A minibinder for a Desulfovibrionaceae substrate-binding periplasmic protein

The target was a substrate-binding periplasmic protein from Desulfovibrionaceae, possibly a single domain of it.

Target sequence: MTHDLAGQAYVDQENWELRGIEHSGKRAFNLEVVREIMLAIGNKGRIREVSFAQGMQALSSRPDTVFFNVYRTPQREARFKWVGPLQREIDYLYGLRSSGPIGGLAEAKQVPGICTVDGSQHHATLLELGFTNIVPARTYLQCFAMLKEGAVTLAVSSEETLLRKLRQTKLPASDISRVSEPLLQSAGYIAFSPDIDDTTVRKWQAALNALISSGRFQELYERYY

Starting binder sequence: FTDEEFEEFLAKEMERFLKEMLPAMEKQVQEVIESEDFGENSEEKIEKIFEKYEKILEKYLESLNRPPVNMFIGGGKKDDEN

Co-folded model of the target and the binder:
Amino acid sequence: MTHDLAGQAYVDQENWELRGIEHSGKRAFNLEVVREIMLAIGNKGRIREVSFAQGMQALSSRPDTVFFNVYRTPQREARFKWVGPLQREIDYLYGLRSSGPIGGLAEAKQVPGICTVDGSQHHATLLELGFTNIVPARTYLQCFAMLKEGAVTLAVSSEETLLRKLRQTKLPASDISRVSEPLLQSAGYIAFSPDIDDTTVRKWQAALNALISSGRFQELYERYY
Amino acid sequence: FTDEEFEEFLAKEMERFLKEMLPAMEKQVQEVIESEDFGENSEEKIEKIFEKYEKILEKYLESLNRPPVNMFIGGGKKDDEN
């Protein structure tokens, strides 16, 4: 049975540890970043795959627990200690350039239709912001196909994955414009159980900062994301 | 995880680790035995395979008994297609 990492990680038979699959996405990238932090600080622990619910419960109820790829929300802020961000995610509304400029989210509320994936975090964000012009779809590729055909005026995408969706739907990037105001900004973090001392948490942050400043973080991003 | 649930998780992890690792080692040994150039240096190749897997097992067992922290990775919702 495959877990949440099933498309992005494998067990390396040379050392029987989890490794990221190249170019498979954020989970592969996060795994390899955390592995290099652990090497840099001499942590010899084992990265174990769990469900999100299992990881959050362990983080809340057990000592000496570290769980990564967690959003740092206001509700979670005081419950855990944090290292990050591992990645930033910025999501925008995109439209055809031929449809004319759209200045912000308020103006986007007035267009005939905005496509998002049904039940996604994007869908929930649009509802929370008061949008009433949502056209739900099964996939973002379907959203971009509808955008190309003019069935919707805007479609949601993360900035990081936009070009892949444009390529798959044969939309030239030169035909696309972005509503300049972001729809959603989020970032994945490493979360620490509160019993872990601040000195340890600072060592993890310093190791992450060193990966970023050396250019190694960008190399890992390009290889695994 | 309760303590009991966590111990069961580790027991299942170890069972899966051994169930997968031992056949992989046996396959590598069998590949040496079945090679057309099987000969005197094949014993050395087999010894290196056993050394490799012994080190893997030692590192795994250390991860059960040491640690500064239990390291978990999980996912939120699938969002590769955002």

All structures and effects on binding here are computed predictions, presumably reasonable guesses but never measured.

The first round made two replacements in the binder, Y53->H and R66->E. Y53, in the second helix, had rested against target W16, while R66, in a loop, had no consistent partner. The pair was predicted to be beneficial and gave the new parent sequence. H53 only grazed W16, but E66 met target K44. An acid may suit that lysine better than an arginine does, though neither replacement was tested alone.

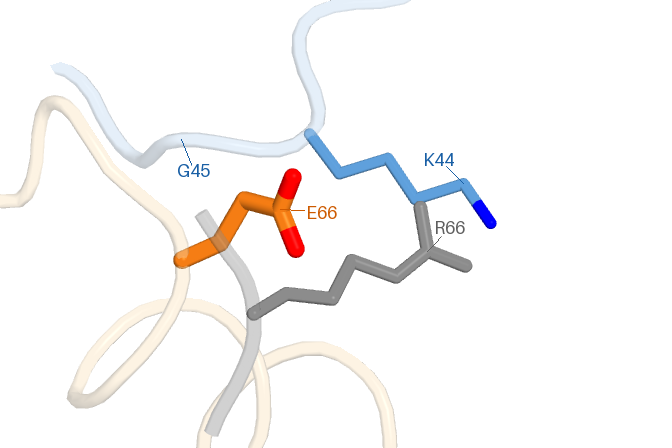
R66->E near target K44 and G45, with the old side chain gray, the new one orange and target residues blue. Dashes in these pictures mark polar contacts in a single prediction; a bond that most other predictions lack is treated as absent in the text.

Round two combined S63->N and L64->F in the second helix. S63 had lain against target G45 and R46 and hydrogen-bonded to R48, which binder L64 just brushed. The predicted effect was deleterious, so the parent sequence stayed. N63 traded the R48 bond for one to the backbone of target K44, and F64 found no lasting partner. Losing that bond may have mattered, but either replacement could have been responsible.

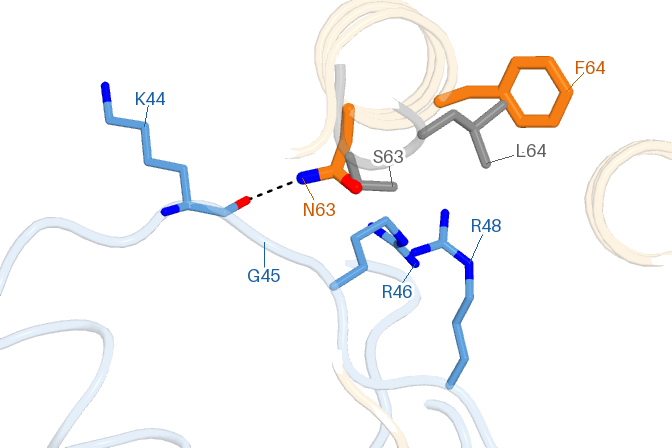
S63->N and L64->F with target K44, G45, R46 and R48.

Next came F6->I in the first helix, where the phenylalanine had leaned on target R62. This was predicted to be strongly deleterious and was dropped. The binder could no longer be placed reliably, leaving no new contacts to read. A flat ring can lie along an arginine's guanidinium group, which a branched aliphatic side chain probably cannot imitate.

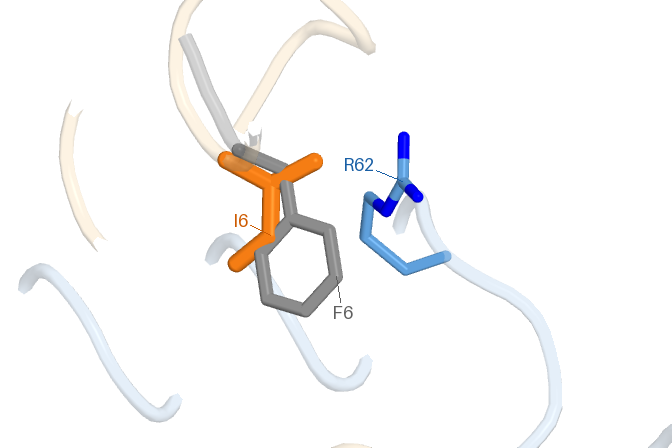
F6->I beside target R62.

Round four paired F6->V with K78->D, replacing the ring against target R62 and a tail lysine that had skimmed target D4. The prediction was strongly deleterious, and both were discarded. Again there was no trustworthy binding mode. Given the isoleucine result, losing the ring seemed explanation enough, and little could be concluded about D78.

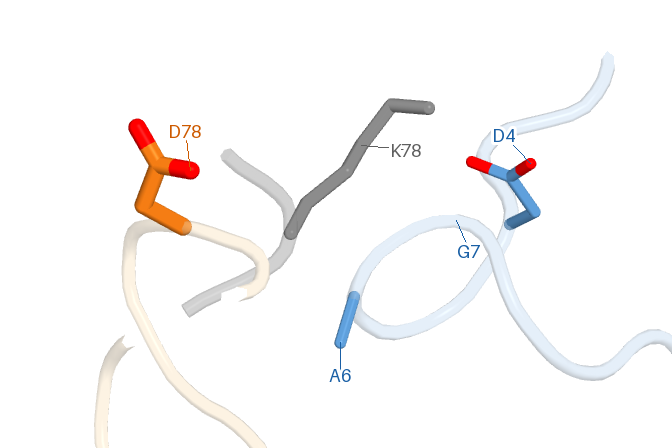
K78->D near target D4, A6 and G7, with the variant superimposed on the parent's pose.

F9->Y added a hydroxyl to a first-helix ring that had contacted target V50. It was predicted to be neutral and was not kept. Y9 retained V50, reached target R48 and hydrogen-bonded to the backbone of E49. A new hydrogen bond need not pay, perhaps because both partners must first give up water.

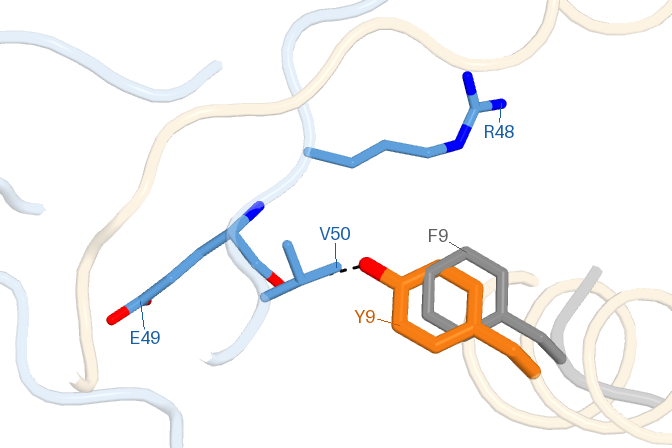
F9->Y with target R48, E49 and V50.

In round six, M71->I altered the binder's strand, where methionine had made only glancing contact with target R46, I47, R48 and V66 in the parent sequence. Predicted to be beneficial, it was carried forward. I71 nestled against target M38, G45 and V66 and formed a backbone hydrogen bond with R48, while binder G74 gained a bond to target R27. Beta-branched residues favor strands, so isoleucine plausibly steadied the pairing while filling a hydrophobic site.

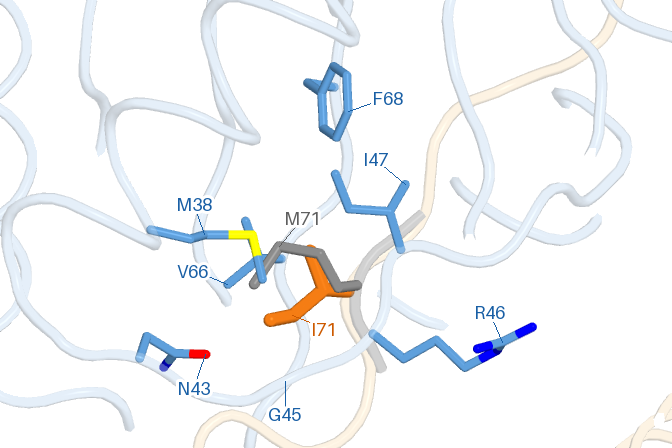
M71->I among target M38, N43, G45, R46, I47, V66 and F68.

The neighboring replacement was F72->D. This phenylalanine had touched target R48, V50, A58, T65 and F67, its backbone pairing with V66 and F68. A strongly deleterious effect was predicted, and the parent sequence stood. No dependable pose emerged. Aspartate probably left the site underfilled and put a charge among largely nonpolar neighbors, besides being a poor strand former.

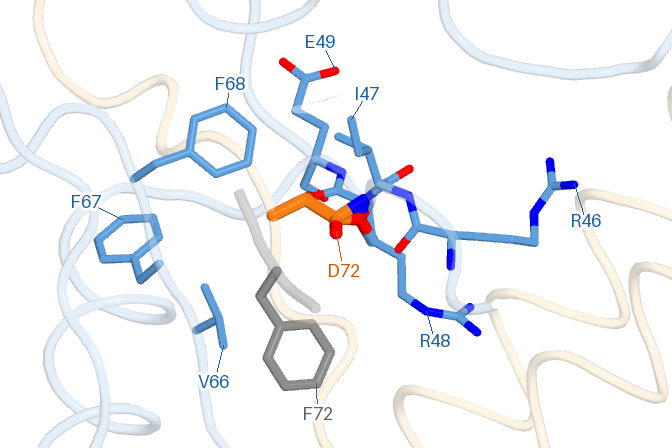
F72->D with target R46 through E49 and V66 through F68.

Round eight made N70->W on the same strand. The asparagine had contacted target T65, hydrogen-bonding to it and to the backbone of P63, and had paired main chains with D64 and V66. The replacement was predicted to be beneficial and entered the parent sequence. W70 gave up the bonds to P63 and T65, kept the strand pairing and lay against target R48. Binder V69 settled against target D64, V66 and I196, although binder E66 left target K44. A broad ring on the arginine, with closer packing next door, apparently outweighed the lost polar contacts.

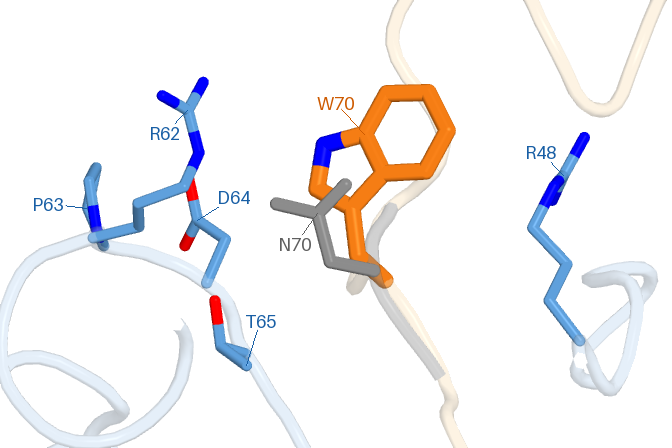
N70->W with target R48 and R62 through T65.

I73->K followed, at a strand residue that had been surrounded by target L5, L31, I47, E49 and F68, with backbone bonds to R48 and V50. This was predicted to be strongly deleterious and was rejected. The binder shifted, and K73 touched only E49 and V50, losing the backbone bond to R48. The hydrophobic pocket likely could not accept a charge, even with a glutamate nearby.

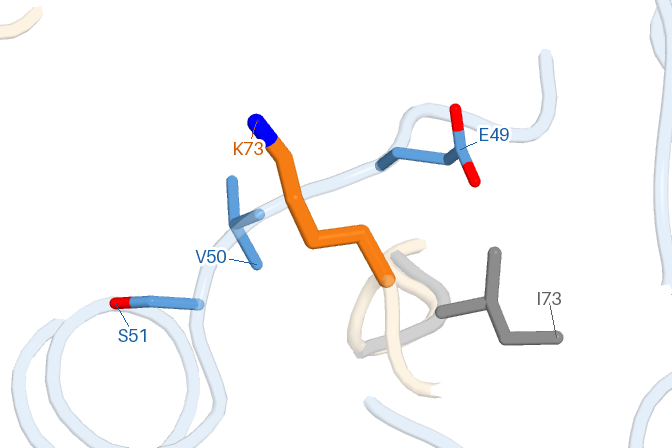
I73->K near target E49, V50 and S51, with the parent binder overlaid on the new pose.

Round ten tried F6->D, putting an acid where the ring had met target R62. The outcome was predicted to be strongly deleterious, leaving the parent sequence unchanged. D6 did form a salt bridge with R62, but binder D3 lost its own, and binder F1 left target V50 and Q54. The salt bridge had merely changed hands. As with isoleucine and valine, the missing aromatic face was the likely problem.

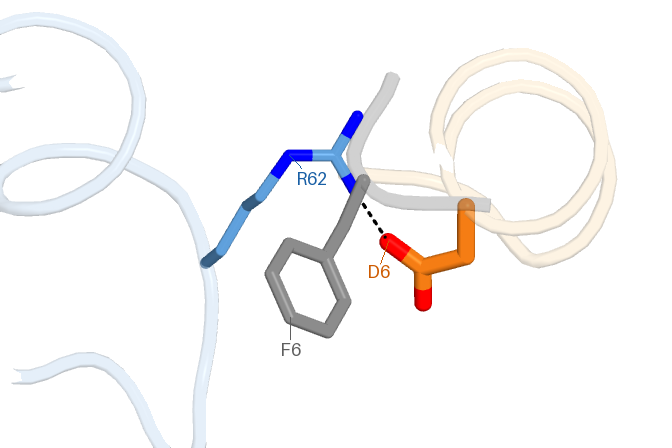
F6->D beside target R62, with the parent binder overlaid on the new pose.

With Y60->K, the change fell on a second-helix tyrosine that had rested on target R46. This replacement was predicted to be strongly deleterious and was set aside. K60 brought a positive charge close to that arginine, and binder K59 lost its salt bridge to target E17. Repulsion had presumably taken the place of a favorable ring contact.

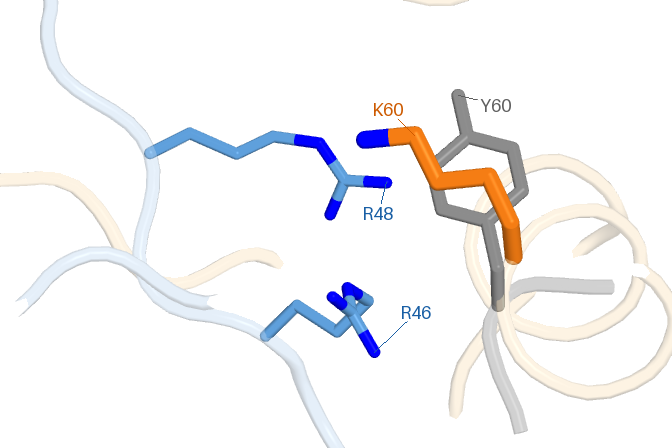
Y60->K with target R46 and R48.

Round twelve made T2->S near the N-terminus, where threonine had scarcely reached target R62. The prediction was neutral, and T2 was retained. Serine made the same marginal contact, suggesting that the methyl group contributed little.

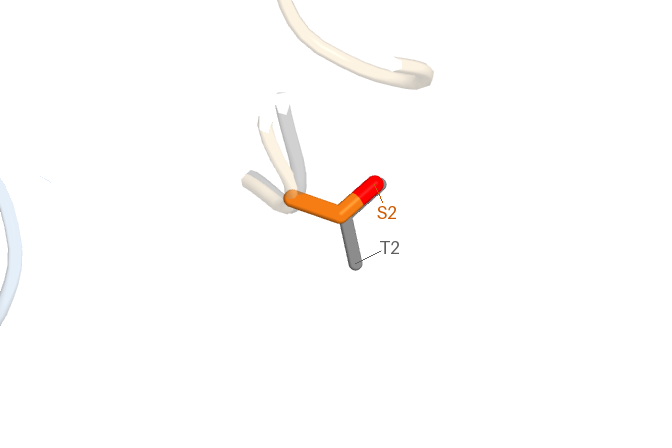
T2->S, with the parent binder overlaid on the new pose and no target residue near enough to draw.

L10->W and K77->W were then made together. L10, in the first helix, had touched target R48, whereas K77 in the tail had no regular partner. The combination was predicted to be strongly deleterious and was abandoned. W10 still met R48, and W77 found nothing steady to touch. Binder E13 no longer lay against R48, and binder F1 moved off target V50 and Q54. Crowding around R48 was one possibility, but the two replacements could not be separated.

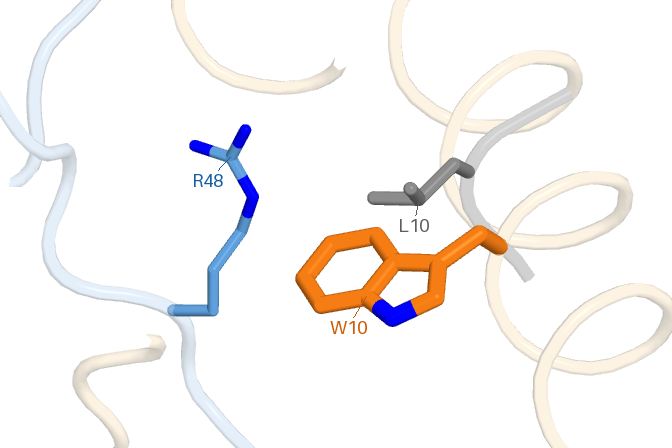
L10->W beside target R48.

Round fourteen tested Y60->W, enlarging the ring against target R46. It was predicted to be deleterious, though less so than lysine, and tyrosine stayed. W60 kept the R46 contact, but binder L10 and E13 lost their packing against target R48, and binder F1 left target V50. The larger ring may have nudged the first helix away, so size seemed to matter here as well as charge.

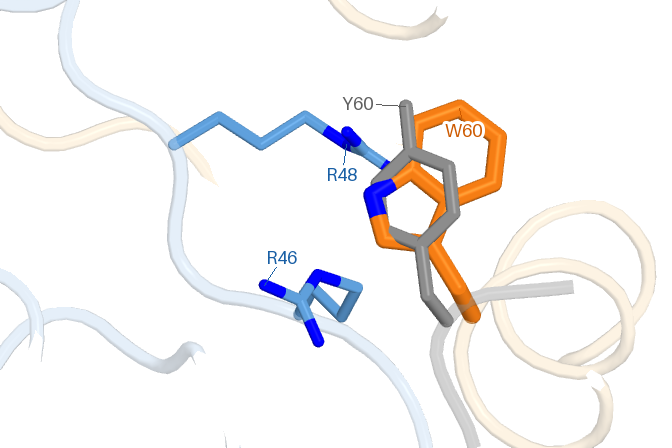
Y60->W with target R46 and R48.

F72->W similarly enlarged the strand residue that had sat against target R48, V50, T65 and F67. Its predicted effect was strongly deleterious, and it was not adopted. W72 preserved the backbone pairing but lost T65, while binder F1, L10 and V69 lost contacts with target V50, R48 and D64, respectively. Taken with the aspartate result, this suggested a site closely fitted to phenylalanine.

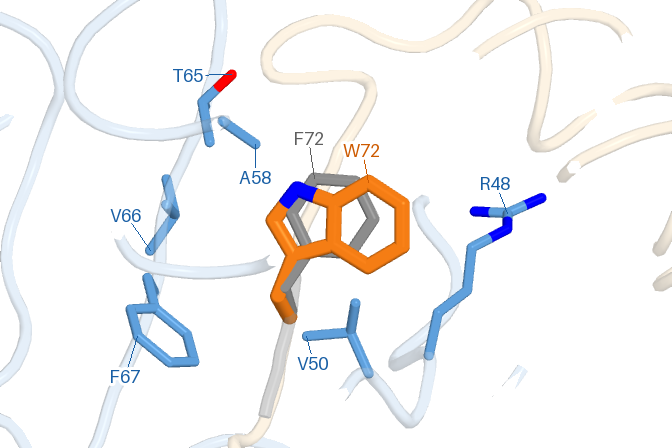
F72->W among target R48, V50, A58, T65, V66 and F67.

Round sixteen introduced K78->D alone, at a tail lysine that now only brushed target R27. This was predicted to be beneficial and was kept. D78 hydrogen-bonded through its backbone to R27, lay against target T139 and Y140, and bonded to the backbone of Y140. Binder D79 gained bonds to target Q8 and K26, and binder D80 reached target H122. Reversing the charge probably helped the tail settle into this basic region. The result also pointed to F6->V as the trouble in round four, although the parent sequence had changed since.

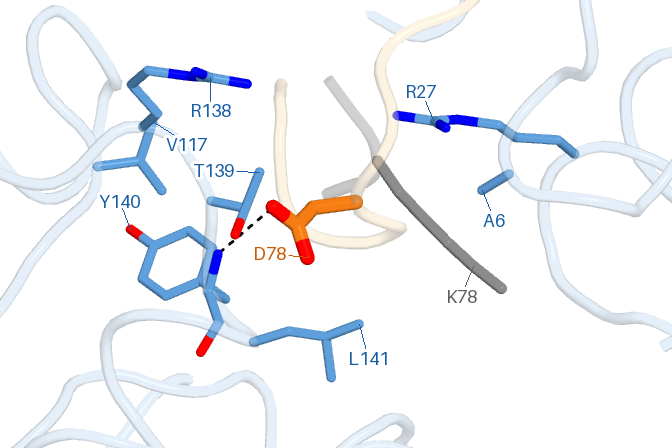
K78->D with target A6, R27, V117 and R138 through L141.

That variant was the best of the run. Carrying Y53->H, R66->E, N70->W, M71->I and K78->D, it had a confidently modelled interface and was predicted to be a large improvement on the start.

Final binder sequence: FTDEEFEEFLAKEMERFLKEMLPAMEKQVQEVIESEDFGENSEEKIEKIFEKHEKILEKYLESLNEPPVWIFIGGGKDDDEN

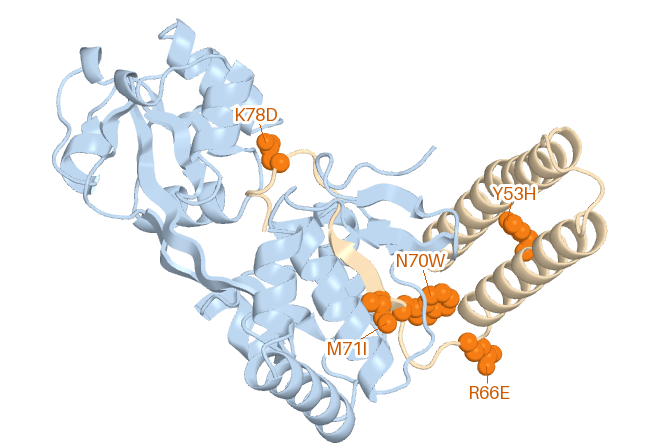
The final complex, with the target pale blue, the binder pale orange and the replaced side chains as orange spheres.

Overall, the predictions favored a binder strand hydrogen-bonded to the target backbone on both sides, at R48 and V50 and from D64 to F68. Along it they favored tryptophan at binder position 70 against target R48, isoleucine at 71 toward target M38 and W204, phenylalanine at 72, and isoleucine at 73 in the pocket of target L5, L31, I47 and F68. In the helices they favored aromatic rings against arginines, with binder F6 on target R62 and binder Y60 on target R46. In the tail they favored aspartate at 78, beside binder D79 and D80, which formed salt bridges with target R164 and K165.

The predictions disfavored charges at binder positions 72 and 73, a positive charge facing target R46, loss of the ring at position 6, and tryptophan at 60 or 72. An added hydrogen bond or salt bridge was not enough in itself, and side chains that fitted their sites while preserving the neighboring contacts were generally expected to serve this target best.